User: What surface does this minibinder cover on its target, a bacterial SDR family oxidoreductase?

Target: MRPVFDSHPPGPLRPCQVFREGMARGGSGAIVNISSMAAQRAITRVVGYAAAKAAVENLTRWLAVELAARYGAGLRVNAIAPGFFVGEQNRRLLLDEGGNLTPRGQSIIQHTPAGRFGEPDELVGTLLWLCSPASAFVNGVVVPVDGGFSAFSGI

Starting binder: MSEEELERRLREIFKIVREVRKRLRDLYGPKPYPFIIAINGVPVSFLSDDEDDEEELRRLVERLRKRREEARR

Predicted structure:
Amino acid sequence: MRPVFDSHPPGPLRPCQVFREGMARGGSGAIVNISSMAAQRAITRVVGYAAAKAAVENLTRWLAVELAARYGAGLRVNAIAPGFFVGEQNRRLLLDEGGNLTPRGQSIIQHTPAGRFGEPDELVGTLLWLCSPASAFVNGVVVPVDGGFSAFSGI
Amino acid sequence: MSEEELERRLREIFKIVREVRKRLRDLYGPKPYPFIIAINGVPVSFLSDDEDDEEELRRLVERLRKRREEARR
Repeated sequence: MRPVFDSHPPGPLRPCQVFREGMARGGSGAIVNISSMAAQRAITRVVGYAAAKAAVENLTRWLAVELAARYGAGLRVNAIAPGFFVGEQNRRLLLDEGGNLTPRGQSIIQHTPAGRFGEPDELVGTLLWLCSPASAFVNGVVVPVDGGFSAFSGI
Repeated sequence: MSEEELERRLREIFKIVREVRKRLRDLYGPKPYPFIIAINGVPVSFLSDDEDDEEELRRLVERLRKRREEARR
């Protein structure tokens, strides 16, 4: 007996013209989900966000298997897990009005081997790799882009 | 998260997506390898060069808002 979704793409992808016209019909393409360091590491104050991102990582693996089975090995699903990047939406959490580290910002830097936050443009290289034929045999993985945050034990 | 915060996040993502698309075109030519970037299972990028980014952003903000309202029911 086939799973209930065997004949159709997962719900969020169905209205996407790129999926229908470019990937499902063409038999090739890449999907990259945006996860977070919060999915793999206990980070305080964000339990709901962390749970959602952990679900995204499991969904990444599940879709990698399902889409390859349904549409062929040319369809791939991966994720990136960004570490700590300074953006407009989190600047006050990480930096004070003088541009100095908040206590939370300092704790993050101490746990990040690169010794700094990421810049948004630093996501582009990994996305280029995952969204291109250069990663043709990479499927179902979560790639940290985090300056070493997730690799480091803290000591 | 407010609708304004969601819109700001999506604008930052759209800048990254445009750069990825531009570089893929430069590396692999005018027929881009199809890709989707998604947040929480919702596609937030498209390969089409024909759509206005502002109209696409407005559609995505509205879609994500409706999904959050449906999830509350």

Advisor: It covers an exposed strand edge, target Ala30 to Ile34, and the largely nonpolar helices on either side. The binder pairs its own strand with that edge and lays its first helix across target Val124, Leu127 and Leu128. All structures and binding outcomes here are computed, not measured.

User: Each trial modifies the template, the best binder so far. Would Arg9→Leu with Asn40→Asp be a step backward?

Advisor: No, a predicted step forward, and the pair enters the template. Leu9 touches target Gln89, as arginine does. In a binder loop, Asp40 turns a hydrogen bond with target Lys53 into a salt bridge. That charge pairing plausibly helps, though neither substitution is tested alone.

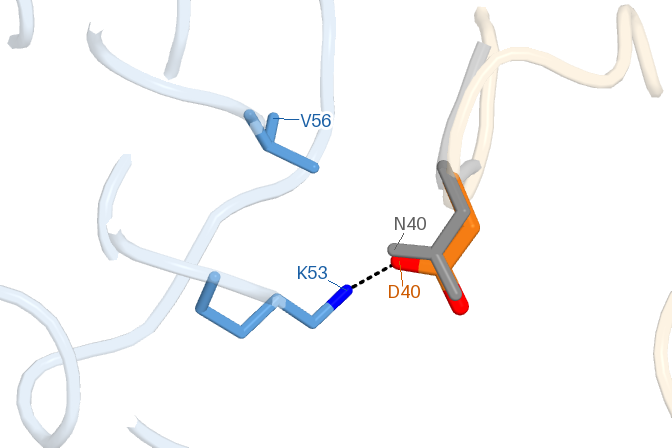
Asn40→Asp by target Lys53 and Val56, with the old side chain gray, the new one orange and target residues blue. Only one of the repeated predictions is pictured each time, with dashes for its possible hydrogen bonds; the text counts only contacts that most of the models share.

User: If Val20→Trp were adopted, would it be worth keeping?

Advisor: No, predicted binding declines sharply. Val20, on the first helix, nestles against target Val124 and Leu127. With tryptophan, no reliable binding arrangement emerges, probably because the large ring cannot fit between the helices.

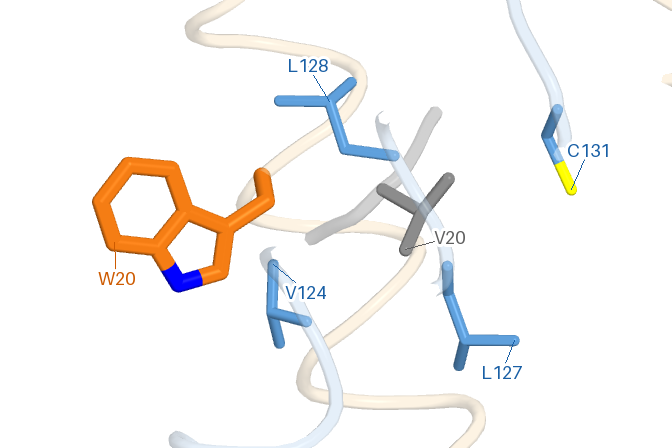
Val20→Trp laid onto the earlier pose, with target Val124, Leu127, Leu128 and Cys131.

User: Might the Glu19→Trp variant bind more poorly?

Advisor: Yes, poorer binding is expected. Both side chains touch target Val124, but with tryptophan, binder Val20 and Arg23 lose that residue and binder Ile16 loses target Pro120. The bulk seems to disturb how the helix sits.

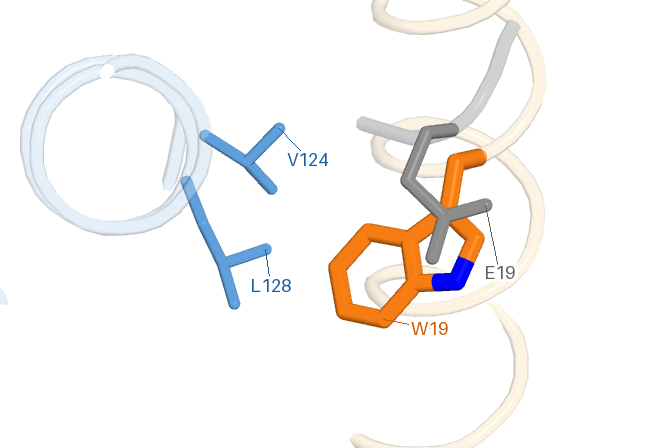
Glu19→Trp beside target Val124 and Leu128.

User: True or false: Arg63→Tyr with Arg67→Leu would cost the binder some binding.

Advisor: True, binding is predicted to weaken. Both arginines, on the second helix, only graze target Pro12. Tyr63 rests against it more fully, while Leu67 makes no lasting contact. Binder Ile36 also loses target Val18, but the contacts offer no clear cause.

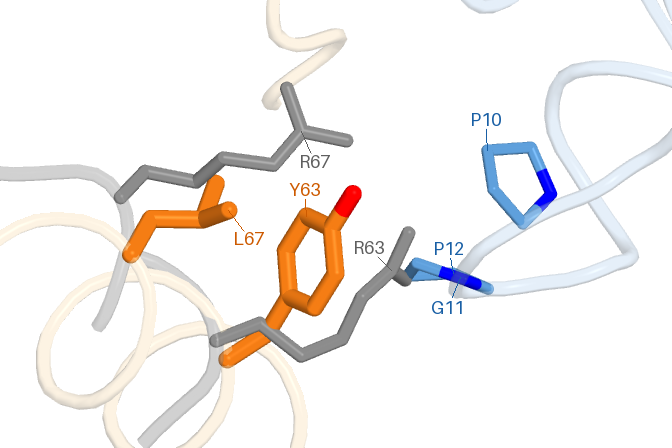
Arg63→Tyr and Arg67→Leu near target Pro10, Gly11 and Pro12, with the old binder laid onto the new pose.

User: Is Pro34→Ser with Asp40→Phe likely to be harmful?

Advisor: Yes, likely very harmful, and the variant cannot be placed with confidence. Pro34, just before the binder's strand, fits against target Gly22, Met23 and Gly29 and shares a backbone hydrogen bond with target Ala30. Serine is more flexible and polar, while Phe40 cannot form the salt bridge to target Lys53. Either could be responsible.

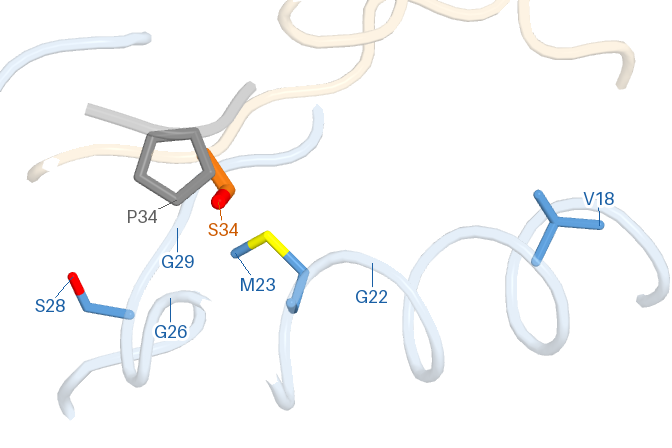
Pro34→Ser amid target Val18, Gly22, Met23 and Gly29.

User: Before I order Phe46→Pro, does it bind better or worse than the template?

Advisor: Better, by prediction, so it is carried forward. Phe46 only brushes target Cys16, and Pro46 has no stable contact. Elsewhere, binder Val20 trades target Leu127 for Leu128, and binder Phe35 gains target Ala30. Proline may stiffen its loop, but the contacts do not clearly explain the gain.

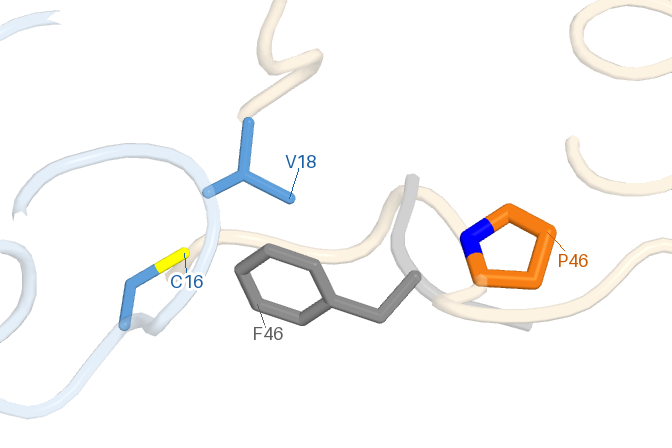
Phe46→Pro near target Cys16 and Val18.

User: Would Ile37→Val with Ile39→Leu set the binder back?

Advisor: No, it is a predicted advance, and both join the template. On the strand, Val37 keeps target Ile34 but gives up target Val32. Leu39, in the following loop, keeps Ile34 too, and binder Ile13 now reaches it. Together the substitutions may let these nonpolar side chains nest better around that residue.

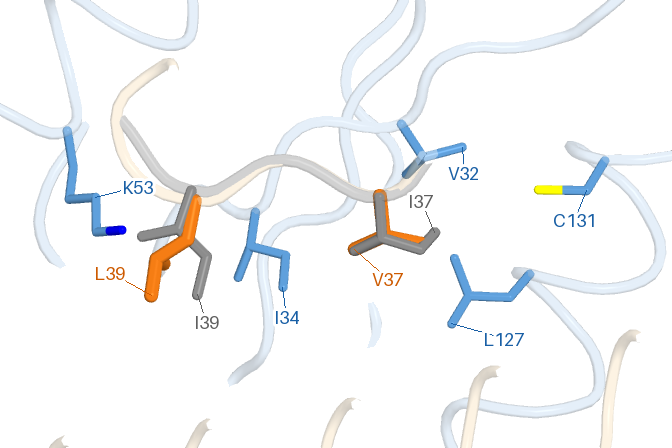
Ile37→Val and Ile39→Leu with target Val32, Ile34 and Leu127.

User: Would Arg8→Leu with Ile36→Leu be worth keeping?

Advisor: Not especially; predicted binding barely changes, so the template stays. Helix residue 8 keeps target Glu88 and adds Gln89. On the strand, Leu36 keeps target Phe19 and exchanges Cys16, Val18 and Met23 for Ile31. Its backbone hydrogen bonds to target Ala30 and Val32 persist, which may explain the tolerance.

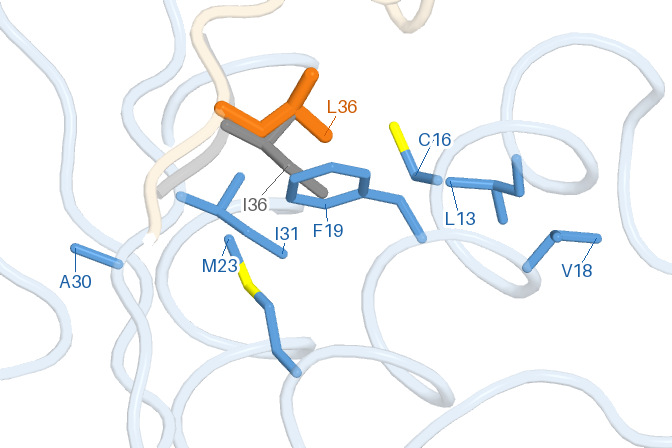
Ile36→Leu among target Cys16, Val18, Phe19, Met23 and Ile31.

User: Might Ile13→His with Ala38→Asn bind more poorly?

Advisor: Yes, far poorer binding is expected. Unlike isoleucine, His13 scarcely reaches target Ile34 from the first helix. Asn38 preserves the strand's backbone bonds to target Val32 and Ile34 and adds a hydrogen bond to target Asn33. A polar ring in the nonpolar cluster may be costly, but this pair cannot assign blame.

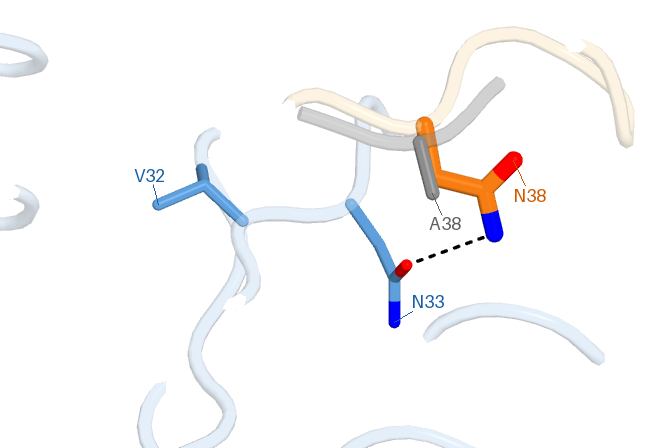
Ala38→Asn beside target Val32 and Asn33.

User: True or false: Lys15→Arg would sacrifice some binding.

Advisor: False; predicted binding is retained, though not improved, and the template is unchanged. Lys15, on the first helix, has no consistent partner, while arginine forms a salt bridge with target Asp121. Water may compete for this peripheral pairing, leaving little benefit.

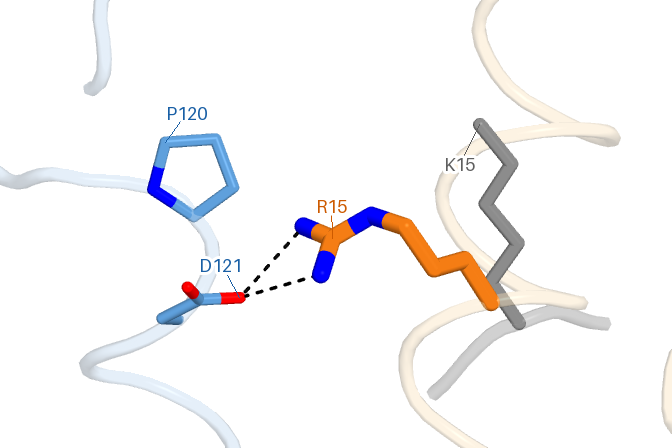
Lys15→Arg near target Pro120 and Asp121.

User: Is Phe35→Tyr with Arg67→Lys likely to do harm?

Advisor: Yes, likely severe harm. Strand residue 35 still contacts target Ala30 and Cys131, and residue 67 still skims target Pro12, but binder Val20 loses target Leu128. Burying tyrosine's hydroxyl in a nonpolar spot is a plausible cost. However, both trials replacing Arg67 fare worse, so that substitution could contribute.

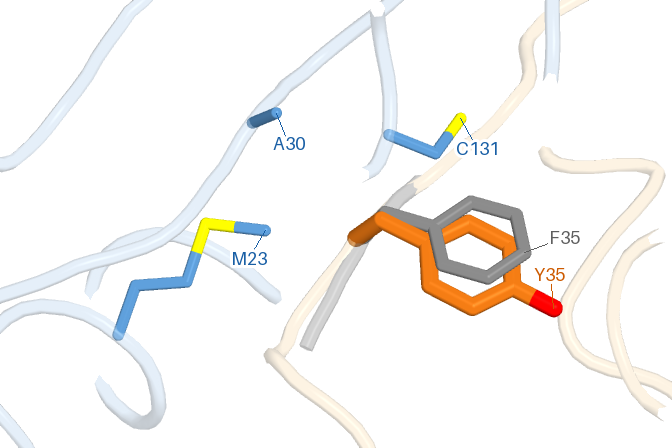
Phe35→Tyr with target Met23, Ala30 and Cys131.

User: Does Ala38→Asn alone bind better or worse than the template?

Advisor: Worse; predicted binding drops. Asparagine keeps alanine's backbone bonds and adds hydrogen bonds to target Asn33 and the backbone of target Pro12, yet binder Ile13 loses target Ile34. The new bonds may come at the expense of that packing. The drop is smaller than with Ile13→His included, suggesting histidine carries its own cost.

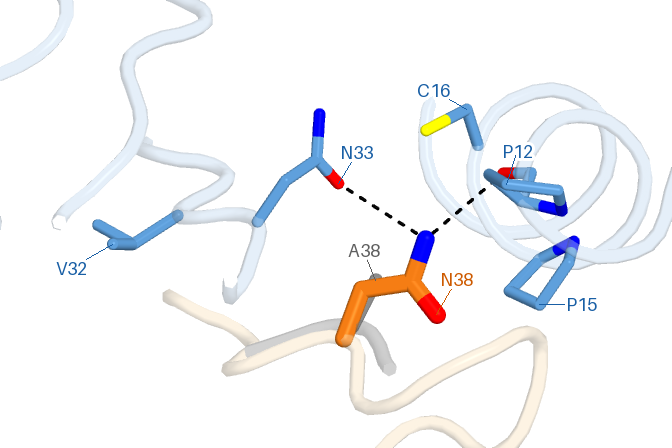
Ala38→Asn with target Pro12, Pro15, Val32 and Asn33.

User: Would Leu24→Ile with Ala38→Gln be a step backward?

Advisor: No, the prediction is more like standing still, and neither is adopted. On the first helix, Ile24 keeps target Leu128 and Ser132 and adds Cys131. Gln38 retains the backbone pairing, touches target Ile31 and hydrogen-bonds to target Asn33. Its longer reach may accommodate the amide better than asparagine does, unless Ile24 offsets a loss.

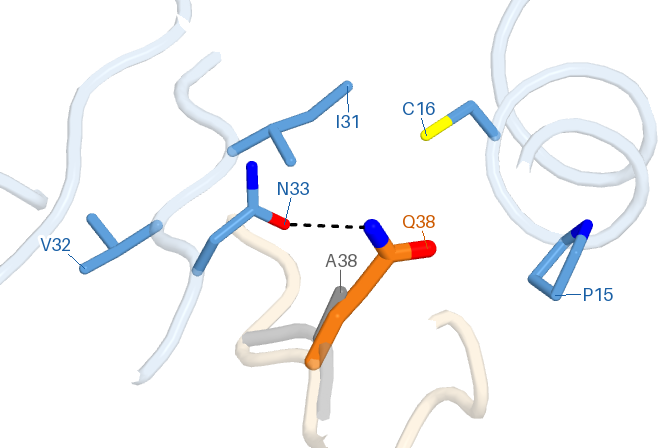
Ala38→Gln with target Ile31, Val32 and Asn33.

User: If Arg8→Lys and Ile36→Val were adopted, would they earn their place?

Advisor: Not especially; modelled binding hardly moves, so they are left out. Lys8 stays against target Glu88. The smaller Val36 loses target Cys16 and Val18, keeps Phe19 and Met23, and gains Ile31. With its backbone bonds again intact, this position seems to accept several aliphatic shapes.

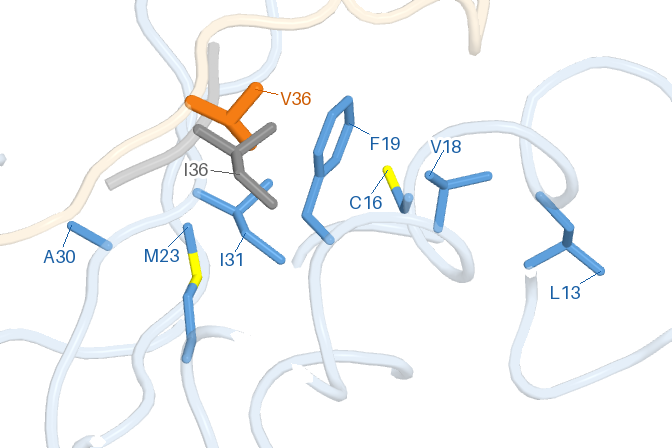
Ile36→Val among target Cys16, Val18, Phe19, Met23 and Ile31.

User: Should I expect Glu4→Gly with Leu39→Glu to bind more poorly?

Advisor: Yes, much poorer binding is expected. Glu39 gains a salt bridge with target Lys53 but abandons leucine's contact with target Ile34, and the binder shifts position. Charge seems a poor replacement for that packing. Residue 4 has no regular contact either way, though glycine could destabilize the first helix.

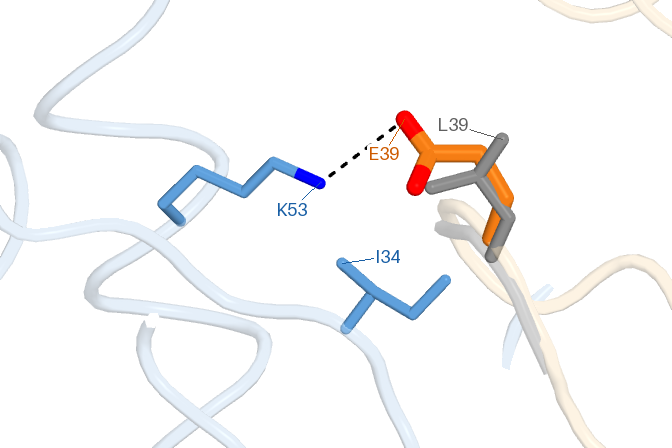
Leu39→Glu with target Ile34 and Lys53.

User: True or false: Glu5→Tyr would give up some binding.

Advisor: False; predicted binding holds level, and the template stands. Both side chains lie against target Gln89 from near the start of the first helix, where an aromatic ring apparently adds little.

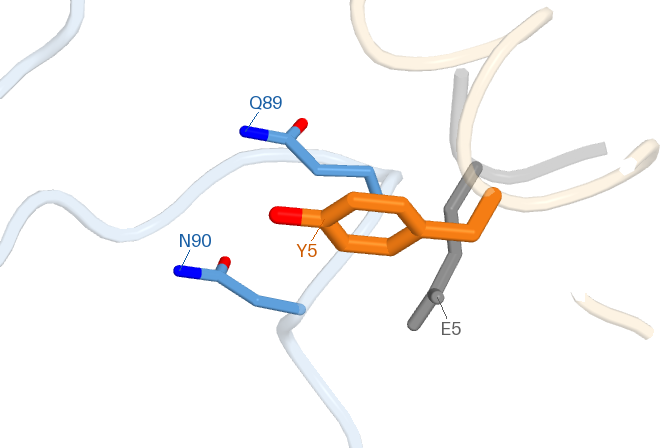
Glu5→Tyr beside target Gln89 and Asn90.

User: Is Glu12→Arg with Tyr33→Gln likely to hurt?

Advisor: No, likely neutral, and the pair is not kept. Helix residue 12 touches target Pro120 with either charge. In the loop before the strand, Tyr33 lies against target Gly29, Cys131, Ser132 and Pro133 and hydrogen-bonds to target Arg76, whereas glutamine only grazes them. Those contacts may be dispensable, or Arg12 may compensate.

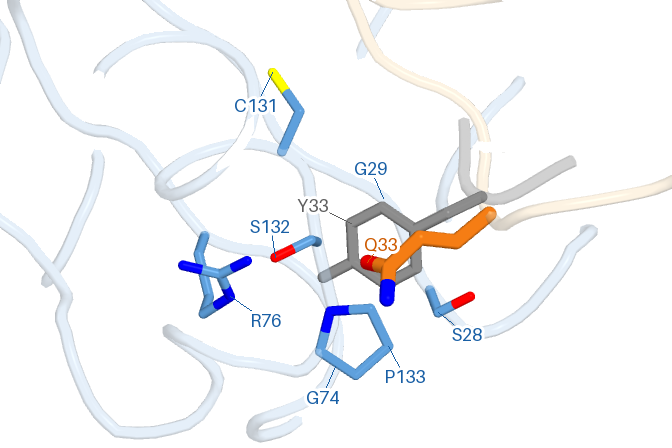
Tyr33→Gln with target Gly29, Arg76, Cys131, Ser132 and Pro133.

User: Which design comes out best, and what does this target want?

Advisor: The best carries Arg9→Leu, Ile37→Val, Ile39→Leu, Asn40→Asp and Phe46→Pro. It is predicted to bind far better than the start, with a confidently modelled interface.

Final binder: MSEEELERLLREIFKIVREVRKRLRDLYGPKPYPFIVALDGVPVSPLSDDEDDEEELRRLVERLRKRREEARR

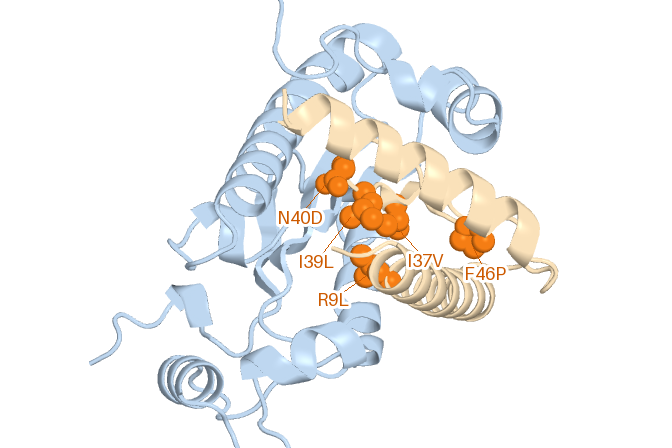
The whole final complex, with the target pale blue, the binder pale orange and side chains that differ from the start as orange spheres.

The predictions favor backbone pairing from binder residues 34, 36 and 38 to target Ala30, Val32 and Ile34, surrounded by well-fitted nonpolar side chains. That means binder Ile13, Val37 and Leu39 around target Ile34, an aliphatic residue at binder 36, and compact Val20 against target Val124 and Leu128. They also favor binder Asp40 facing target Lys53, proline at binder 46, and retaining binder Pro34 and Phe35, although the evidence for Asp40, Pro34, Phe35 and the cluster around target Ile34 comes from paired substitutions.

They disfavor tryptophan at binder 19 or 20, asparagine at binder 38, and probably polar side chains at binder 13 or 39. On this surface, an added hydrogen bond or salt bridge is not expected to pay when it displaces nonpolar packing.